The target is an SH3 domain-containing protein from Micrococcales, and the sequence used here may be just one domain of it. Its binding site lies mostly on strands, where tryptophans and histidines sit among small aliphatic, polar and basic residues.

Target sequence: MAIEQVPLREQAHSLGPAQYGTPVHQAAEPLPVSAWIHTRTGHHHVVGVAVAWTSKAARIRYTDDHGREGYAWVWANAVTRR

Starting antibody Fv: VH: QVQLVQSGAEVKKPGSSVKVSCKASGGTLSDHFVSWVRQAPGQGLEWMGWIIPADGFPNYAQKFQGRVIITADESSNTAYMELNSLKSEDTAVYYCAKEEHEFDPSSSSLDLRLKVIWGQGTMVTVSS VL: DIVLTQTPLSLPVSLGDQASISCRSSQSLEYGGGETQFHWYLQKPGQSPKLLIYKVSNRASGVPDRFSGSGSGTDFTLKISRVEAEDLGVYFCSQKLSPSQVTFGAGTKLELK

The two are predicted to dock like this:
Amino acid sequence: MAIEQVPLREQAHSLGPAQYGTPVHQAAEPLPVSAWIHTRTGHHHVVGVAVAWTSKAARIRYTDDHGREGYAWVWANAVTRR
Amino acid sequence: QVQLVQSGAEVKKPGSSVKVSCKASGGTLSDHFVSWVRQAPGQGLEWMGWIIPADGFPNYAQKFQGRVIITADESSNTAYMELNSLKSEDTAVYYCAKEEHEFDPSSSSLDLRLKVIWGQGTMVTVSS
Amino acid sequence: DIVLTQTPLSLPVSLGDQASISCRSSQSLEYGGGETQFHWYLQKPGQSPKLLIYKVSNRASGVPDRFSGSGSGTDFTLKISRVEAEDLGVYFCSQKLSPSQVTFGAGTKLELK
Repeated sequence: MAIEQVPLREQAHSLGPAQYGTPVHQAAEPLPVSAWIHTRTGHHHVVGVAVAWTSKAARIRYTDDHGREGYAWVWANAVTRR
Repeated sequence: QVQLVQSGAEVKKPGSSVKVSCKASGGTLSDHFVSWVRQAPGQGLEWMGWIIPADGFPNYAQKFQGRVIITADESSNTAYMELNSLKSEDTAVYYCAKEEHEFDPSSSSLDLRLKVIWGQGTMVTVSS
Repeated sequence: DIVLTQTPLSLPVSLGDQASISCRSSQSLEYGGGETQFHWYLQKPGQSPKLLIYKVSNRASGVPDRFSGSGSGTDFTLKISRVEAEDLGVYFCSQKLSPSQVTFGAGTKLELK
């Protein structure tokens, strides 16, 4: 049995509570979006869903290149509805 | 009431560098998209890059990659654009623009509002 | 990489005329059937550009309702129902398909005949 080891370095930079602010609105249903996330290797375009947002940021659930779910809070200007 | 005030006009020789500042008053730059756009005399607009000061990670247009450095100083509420290896073709008015991208918090559909505030522009003349 | 082609480049008008400005993108700006990051700016003589219309059809704050935007895919239009003197200047279309790629059209100069 061979199990592919997924690199840990894929972690996206996520905004903290002081940056994304309040109030936080939880999506009743996940909303289809695309977004730009930032990692150690630069900006990456991802397809996923918005699960929460504030006036200036959204929390994105996306799938990485290895099929794992990732979460990141990103600025509003990095998000596009699909 | 946000205003962006840019540094004054500059005259430069080919091969030198210029650093233009963009200071905000009446609001913060930190969590907003700050873009740099130039306009050569009698020409259209050309995007150079952007930064969100709180993130500190700029993005550059491919044309300027390697020659432009965009930075920000949150403590002084100021963004900067430095253009290196100047040529006469770099003679232009350089603008900063603050792009306020905000979701309507009462919307269930992620409605984005956009407001853009421009600096007054900085004329950079490159001549020998 | 995305080219925006504006037509016409110069649009002479009389005050009170209807004006129409076209902008065509070299590729579709629709992102899987979603929102389109396509905007119009006006630059009056001696001034910085100002946002006029955002996301195809939304008027920016303070923009009179004689301005309207429309379009989808690759074809976008700005209309002015009755041109006033304050509307004279250069109109630019703009797109942001990705945060790392922003382009502008070459501009359309709205000027008196």

All structures and binding changes described here are computational predictions, not experimental observations. Numbering runs sequentially along each chain. Antibody residues always carry VH or VL, and unprefixed residues belong to the target.

At the start, VH Phe103 in CDR-H3 sits in a pocket formed by Trp53, Ser55, Ala57, Ala58, Ala76 and Val79, with VH Leu110 also against Trp53. CDR-H1 and CDR-H2 cover Trp75 and reach Lys56, Asn77, His38 and His43, while VL meets Trp36, His45 and Arg81. Each step is made on, and compared with, the best design so far, called the reference.

Step 1 makes the replacements VH S108G + VH L112Q + VL G34D + VL K96R, and the modelled interaction gets stronger. Where VH Leu112 only grazes Ala76, glutamine hydrogen-bonds to the backbone of Ala76 and Val79. In CDR-L1, VL Asp34 adds a hydrogen bond to Ser34, contact with Thr80 and a salt bridge to Arg82. VH Gly108 stays peripheral, and VL Arg96 has no stable partner. The new polar contacts plausibly explain the gain, though no replacement is isolated. This design becomes the reference.

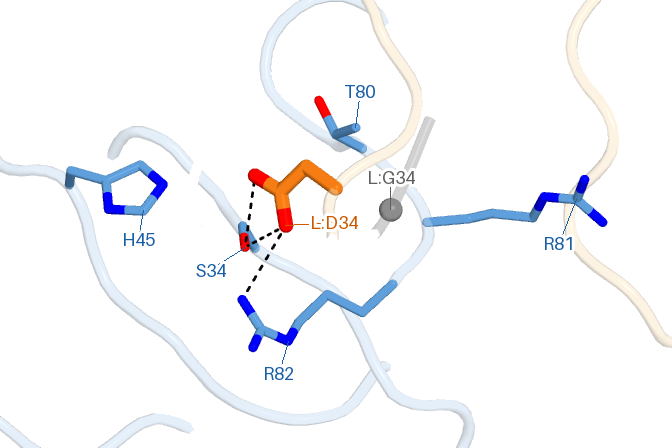
VL G34D near Ser34, Thr80 and Arg82, with the old binder laid onto the new pose, the old side chain gray, the new one orange and target residues blue. Dashes in these pictures mark polar contacts in a single prediction; the text follows the consensus of the predictions, so the two can differ.

Step 2 tries VH F33Q alone, which scores far above the reference. This CDR-H1 position trades a ring resting on Asn77 for a hydrogen bond to it, and an amide probably suits that polar side chain better. Elsewhere, VH Phe103 gains contact with Lys56, VL Tyr31 with Trp36 and VL Asp34 with His45. The replacement is carried forward.

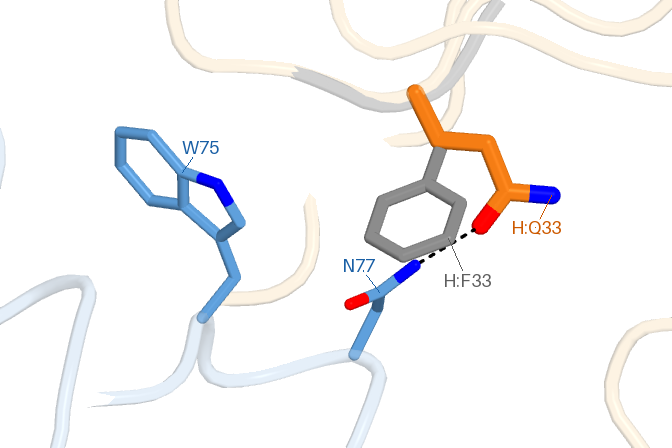
VH F33Q beside Trp75 and Asn77.

Step 3, VH E102H + VL Y31L + VL D34G, is computed to be favorable. VL Leu31 covers Trp36 and His45 as the tyrosine does, and VH His102 only brushes Ser55. Restoring VL Gly34 gives up the aspartate's hydrogen bonds and salt bridge, so these appear dispensable. VH Pro105 now meets His25 and VL Gln37 meets Thr80, but the contacts do not clearly explain the gain. All three replacements enter the reference.

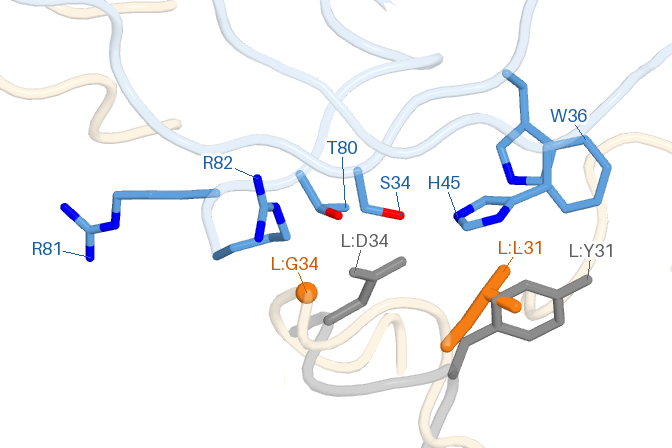
VL D34G + VL Y31L with Ser34, Trp36, His45 and Arg82.

In step 4, VH Q33T + VH P105S + VH Q112V + VL P99S scores far below the reference and is dropped. VH Thr33 still hydrogen-bonds to Asn77, but the side chain of VH Val112 cannot bond to the backbone of Ala76 and Val79. VH Ser105 largely lets go of His25, and VL Ser99 in CDR-L3 keeps His43 while losing Trp36. Proline rings sit well against aromatic faces, so their removal may share the cost with the lost hydrogen bonds.

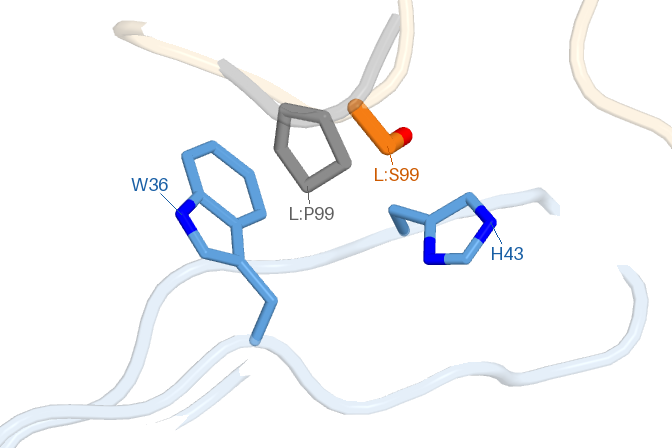
VL P99S next to Trp36 and His43.

With VH I52S + VH P105R + VL E35D in step 5, the modelled interaction gets much weaker. VL Glu35 holds Arg81 through a backbone hydrogen bond, close contact and a salt bridge, whereas the shorter aspartate hardly reaches it despite having the same charge. VH Ser52 swaps nonpolar contact with Trp75 for a hydrogen bond, while VH Asp55 loses its own hold on that ring. VH Arg105 leaves His25. Disruption around both Arg81 and Trp75 is a likely cause, and the reference stands.

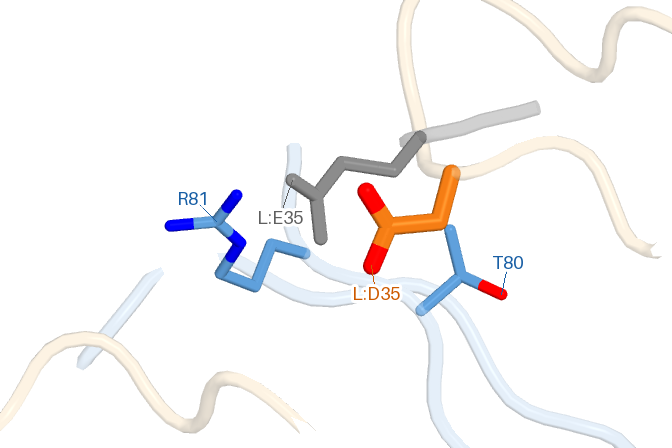
VL E35D beside Thr80 and Arg81.

Step 6 combines VH D55G + VH F57I + VH L110N and is inferior by the score. In CDR-H2, glycine removes the side chain that hydrogen-bonds to Trp75, and isoleucine fails to reproduce the phenylalanine's contact with His13 and His38. Polar VH Asn110 leaves Trp53, and VH Phe103 shifts toward Val33, Ala50 and Arg81, losing its backbone bond to Ser55. Any of these losses could matter, and the set is discarded.

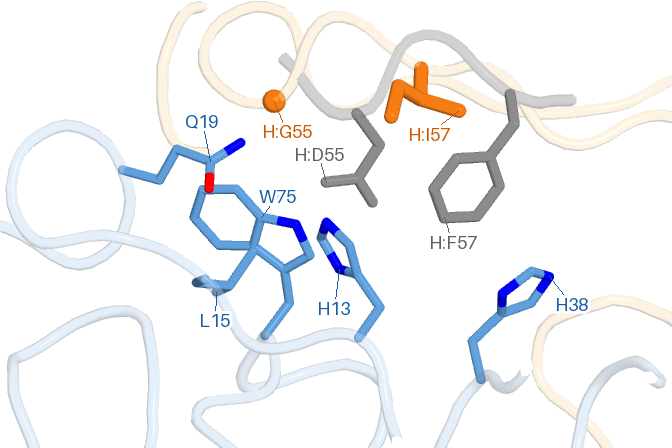
VH D55G + VH F57I with His13, His38 and Trp75.

Step 7 introduces VH Q112P + VL L31Y + VL R96K, computed to be unfavorable and not kept. VL Tyr31 touches Trp36 and His45 just as leucine does. The clearer differences concern the target's backbone: VH Pro112 loses the hydrogen bonds to Ala76 and Val79, and VL Lys96 loses the bond to Asn77 that VL Arg96 makes in the current reference. This suggests some value in giving that stretch of backbone polar partners.

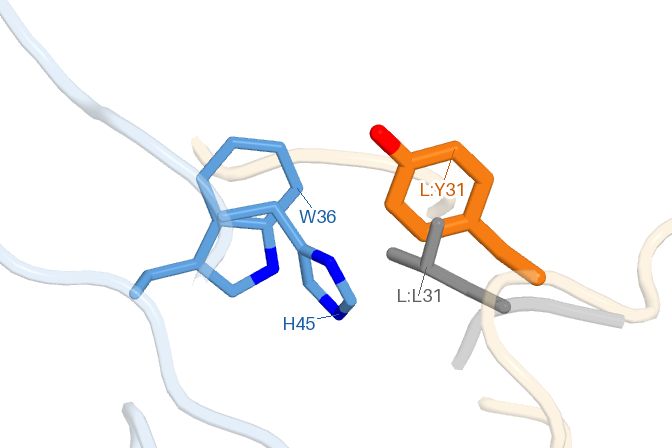
VL L31Y against Trp36 and His45.

Step 8, VH F103V + VH L110W + VL G32W + VL Q37N, scores below the reference. VH Val103 keeps the backbone bond to Ser55 but vacates most of the pocket, and VH Trp110 takes over contact with Ala57, Ala58, Ala76 and Val79. VL Trp32 gains His45 and Val47, while the shorter VL Asn37 slips from Thr80. Filling the pocket from another position may be a poor substitute for VH Phe103, although the VL replacements confound that reading. None is retained.

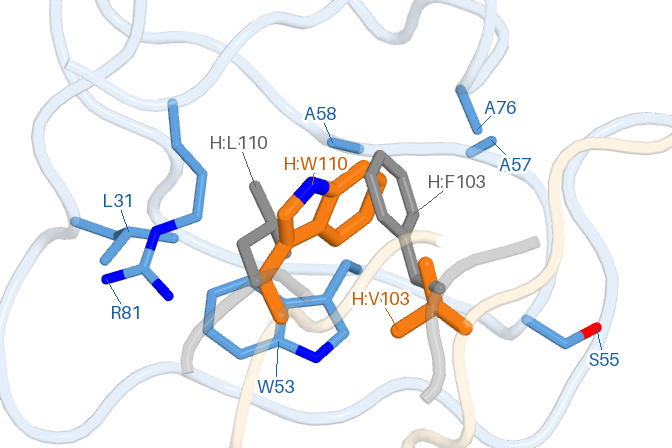
VH L110W + VH F103V among Trp53, Ser55, Ala57, Ala58, Ala76 and Arg81.

Step 9 tests VH L110Y by itself, and the modelled interaction weakens. The tyrosine lies against Arg81 instead of Trp53. VH Pro105 moves from His25 to the target's Leu31 and Trp53, and VH Phe103 loses close contact with Ser55 and Ala57 while gaining Ala50. Leucine therefore seems to suit both Trp53 and the arrangement of CDR-H3 around it, and it stays.

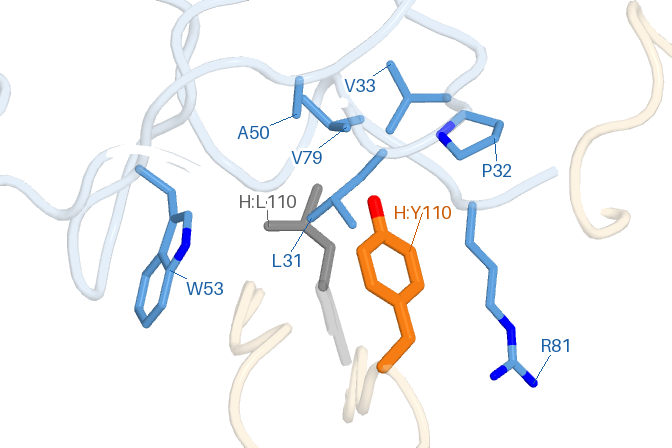
VH L110Y with the target's Leu31, Ala50, Trp53 and Arg81.

For step 10, VH F57P + VL L31Y + VL G33Y is far inferior by the score. VH Pro57 loses His13 and only skims His38. VL Tyr31 preserves the contacts with Trp36 and His45, and VL Tyr33 spreads over Ser34, His45, Val47 and Arg82, while VL Gln37 loses Thr80. The added CDR-L1 surface may fail to offset the missing CDR-H2 ring, or may carry a cost of its own. The reference is unchanged.

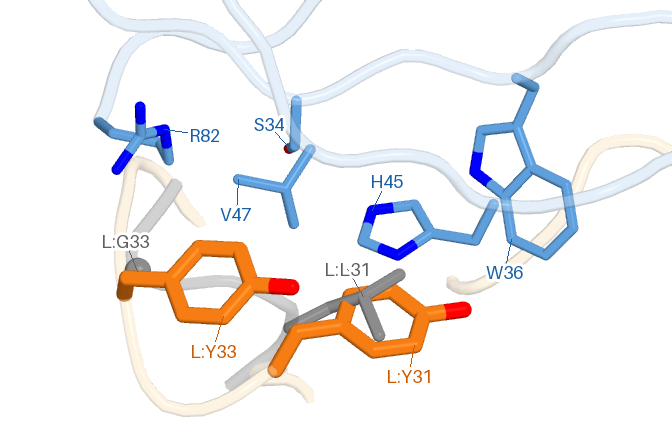
VL L31Y + VL G33Y near Ser34, Trp36, His45, Val47 and Arg82.

Step 11 makes VH F57S + VH D111F + VL L31W, which scores below the reference and is set aside. Small VH Ser57 reaches neither His13 nor His38. VH Phe111 still meets Arg81, but without the aspartate's salt bridge. VL Trp31 extends across Ser34, His45, Val46 and Val47 and leaves Trp36. The lost ring contacts and charge pairing plausibly outweigh the wider coverage.

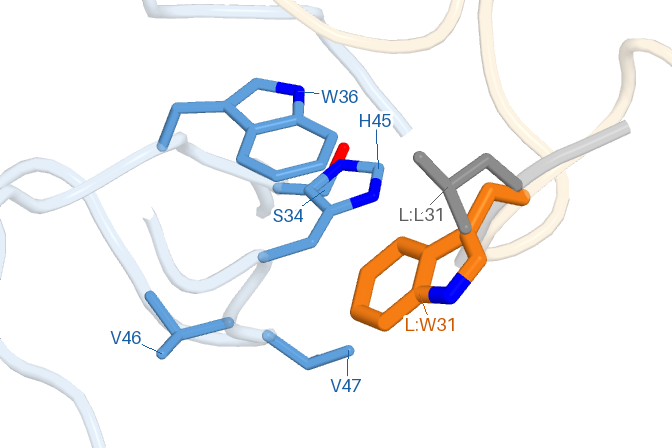
VL L31W with Ser34, Trp36, His45, Val46 and Val47.

In step 12, VH F57R + VH L110E + VL R96T is computed to be unfavorable. VH Arg57 stays against His13 and His38 and even hydrogen-bonds to them, so the visible losses lie elsewhere. Charged VH Glu110 abandons Trp53, VH Phe103 again drifts from Ser55 and Ala57, and VL Thr96 does not reach the Asn77 backbone. The set is rejected, leaving the effect of VH Arg57 alone unknown.

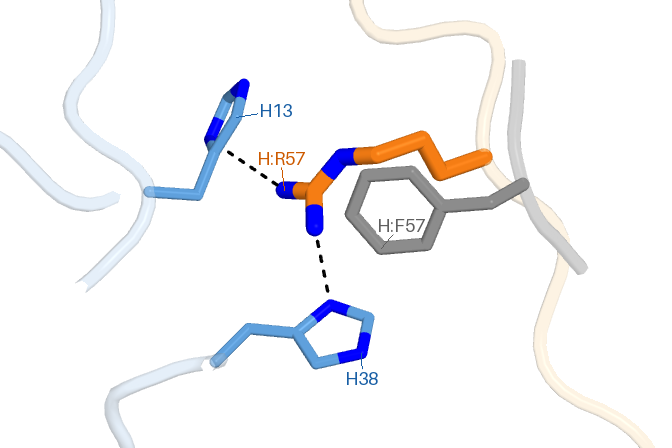
VH F57R beside His13 and His38.

Step 13 applies VH Q33Y + VH F103I + VL E30L + VL L31P, and the modelled interaction becomes much weaker. VH Tyr33 puts a ring back on Asn77 in place of the hydrogen bond, probably undoing the gain of step 2. VH Ile103 keeps Trp53, Ser55 and Ala76 but loses Lys56, Ala57, Ala58 and Val79. VL Pro31 gives up Trp36 and His45, while VL position 30 has no lasting contact before or after. Nothing carries forward.

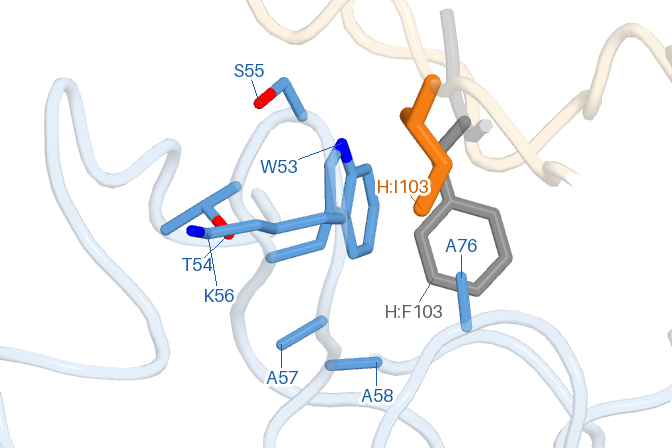
VH F103I among Trp53, Ser55, Lys56, Ala57, Ala58 and Ala76.

Step 14, VH H102N + VL G33N + VL L97M, is inferior by the score, so the reference holds. VH Asn102 adds a hydrogen bond to the Ser55 backbone, and VL Asn33 and VL Met97 remain at the fringe. However, VL Leu31 loses Trp36 and His45, and VL Gln37 loses Thr80. The cost may thus be indirect, arising from a shift in CDR-L1.

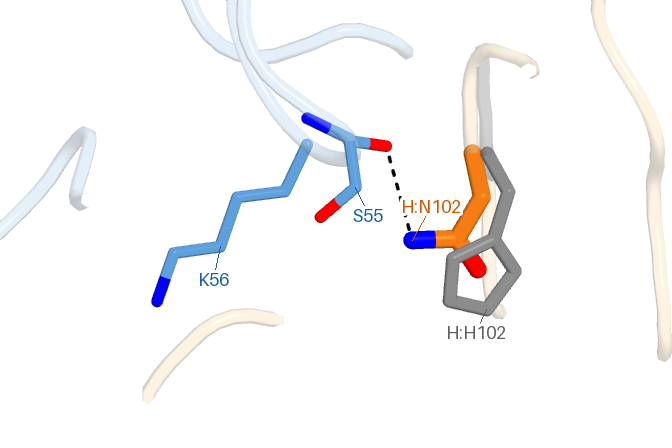
VH H102N next to Ser55 and Lys56.

Step 15 brings VH Q112M + VL G32D + VL G34R and scores about level with the reference. VH Met112 forfeits the hydrogen bonds to Ala76 and Val79. VL Asp32 gains His45 and Val47, VL Arg34 takes over Thr80 from VL Gln37, and VH Ser109 bonds to Arg81, while VH Pro105 loses His25 and VL Leu31 loses Trp36. Gains and losses may cancel, which suggests that the bonds of VH Gln112 are not indispensable. The set is not adopted.

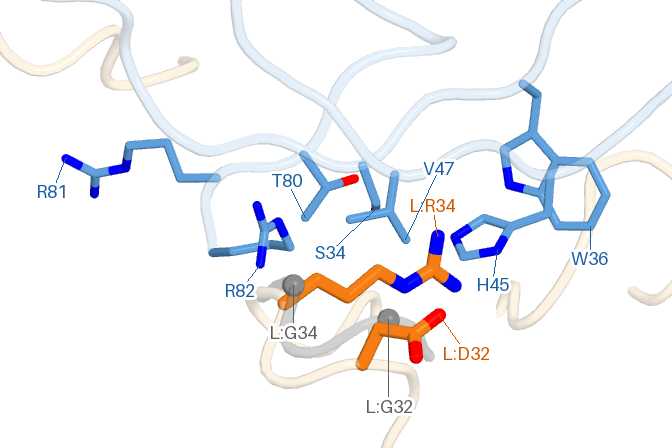
VL G34R + VL G32D with His45, Val47, Thr80 and Arg81.

The best design overall is the reference from step 3, which scores far above the start and has a confidently predicted interface. It differs from the start by VH F33Q + VH E102H + VH S108G + VH L112Q + VL Y31L + VL K96R.

Final antibody Fv: VH: QVQLVQSGAEVKKPGSSVKVSCKASGGTLSDHQVSWVRQAPGQGLEWMGWIIPADGFPNYAQKFQGRVIITADESSNTAYMELNSLKSEDTAVYYCAKEEHHFDPSSGSLDQRLKVIWGQGTMVTVSS VL: DIVLTQTPLSLPVSLGDQASISCRSSQSLELGGGETQFHWYLQKPGQSPKLLIYKVSNRASGVPDRFSGSGSGTDFTLKISRVEAEDLGVYFCSQRLSPSQVTFGAGTKLELK

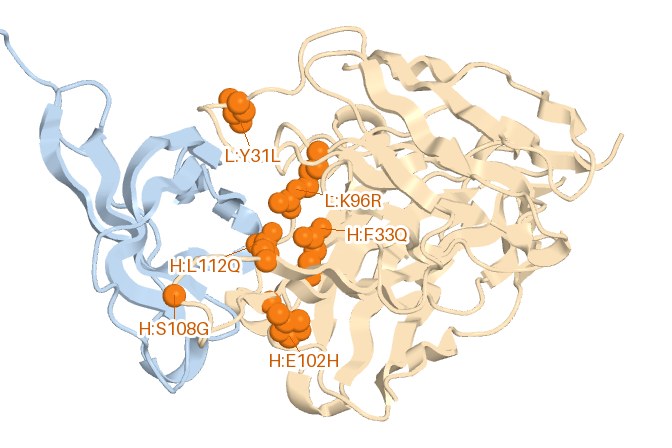
The whole final complex, with the target pale blue, the binder pale orange and side chains that differ from the start as orange spheres.

Against this target, the predictions favor a hydrophobic CDR-H3 anchor with well-placed polar groups around it. The firmest evidence comes from single replacements: glutamine over phenylalanine at VH 33, hydrogen-bonding to Asn77, and leucine over tyrosine at VH 110, against Trp53. Combined replacements suggest keeping the ring of VH Phe103 in the pocket between Trp53 and Ala76, VH Phe57 against His13 and His38, and VH Ile52 and VH Asp55 on Trp75. They also point to compact nonpolar side chains at VL Leu31 and VL Pro99 for Trp36, and to the acids VL Glu35 and VH Asp111 for Arg81. More tentatively, the long polar side chains of VH Gln112 and VL Arg96 suit the backbone from Ala76 to Val79.

The predictions disfavor an aromatic ring at VH 33, along with designs that shrink VH 57 or VH 103, shorten VL Glu35, or make VH 110 polar or aromatic. No design that adds aromatic bulk to CDR-L1 scores above its reference, so extra contact there appears less valuable than preserving the anchors already in place.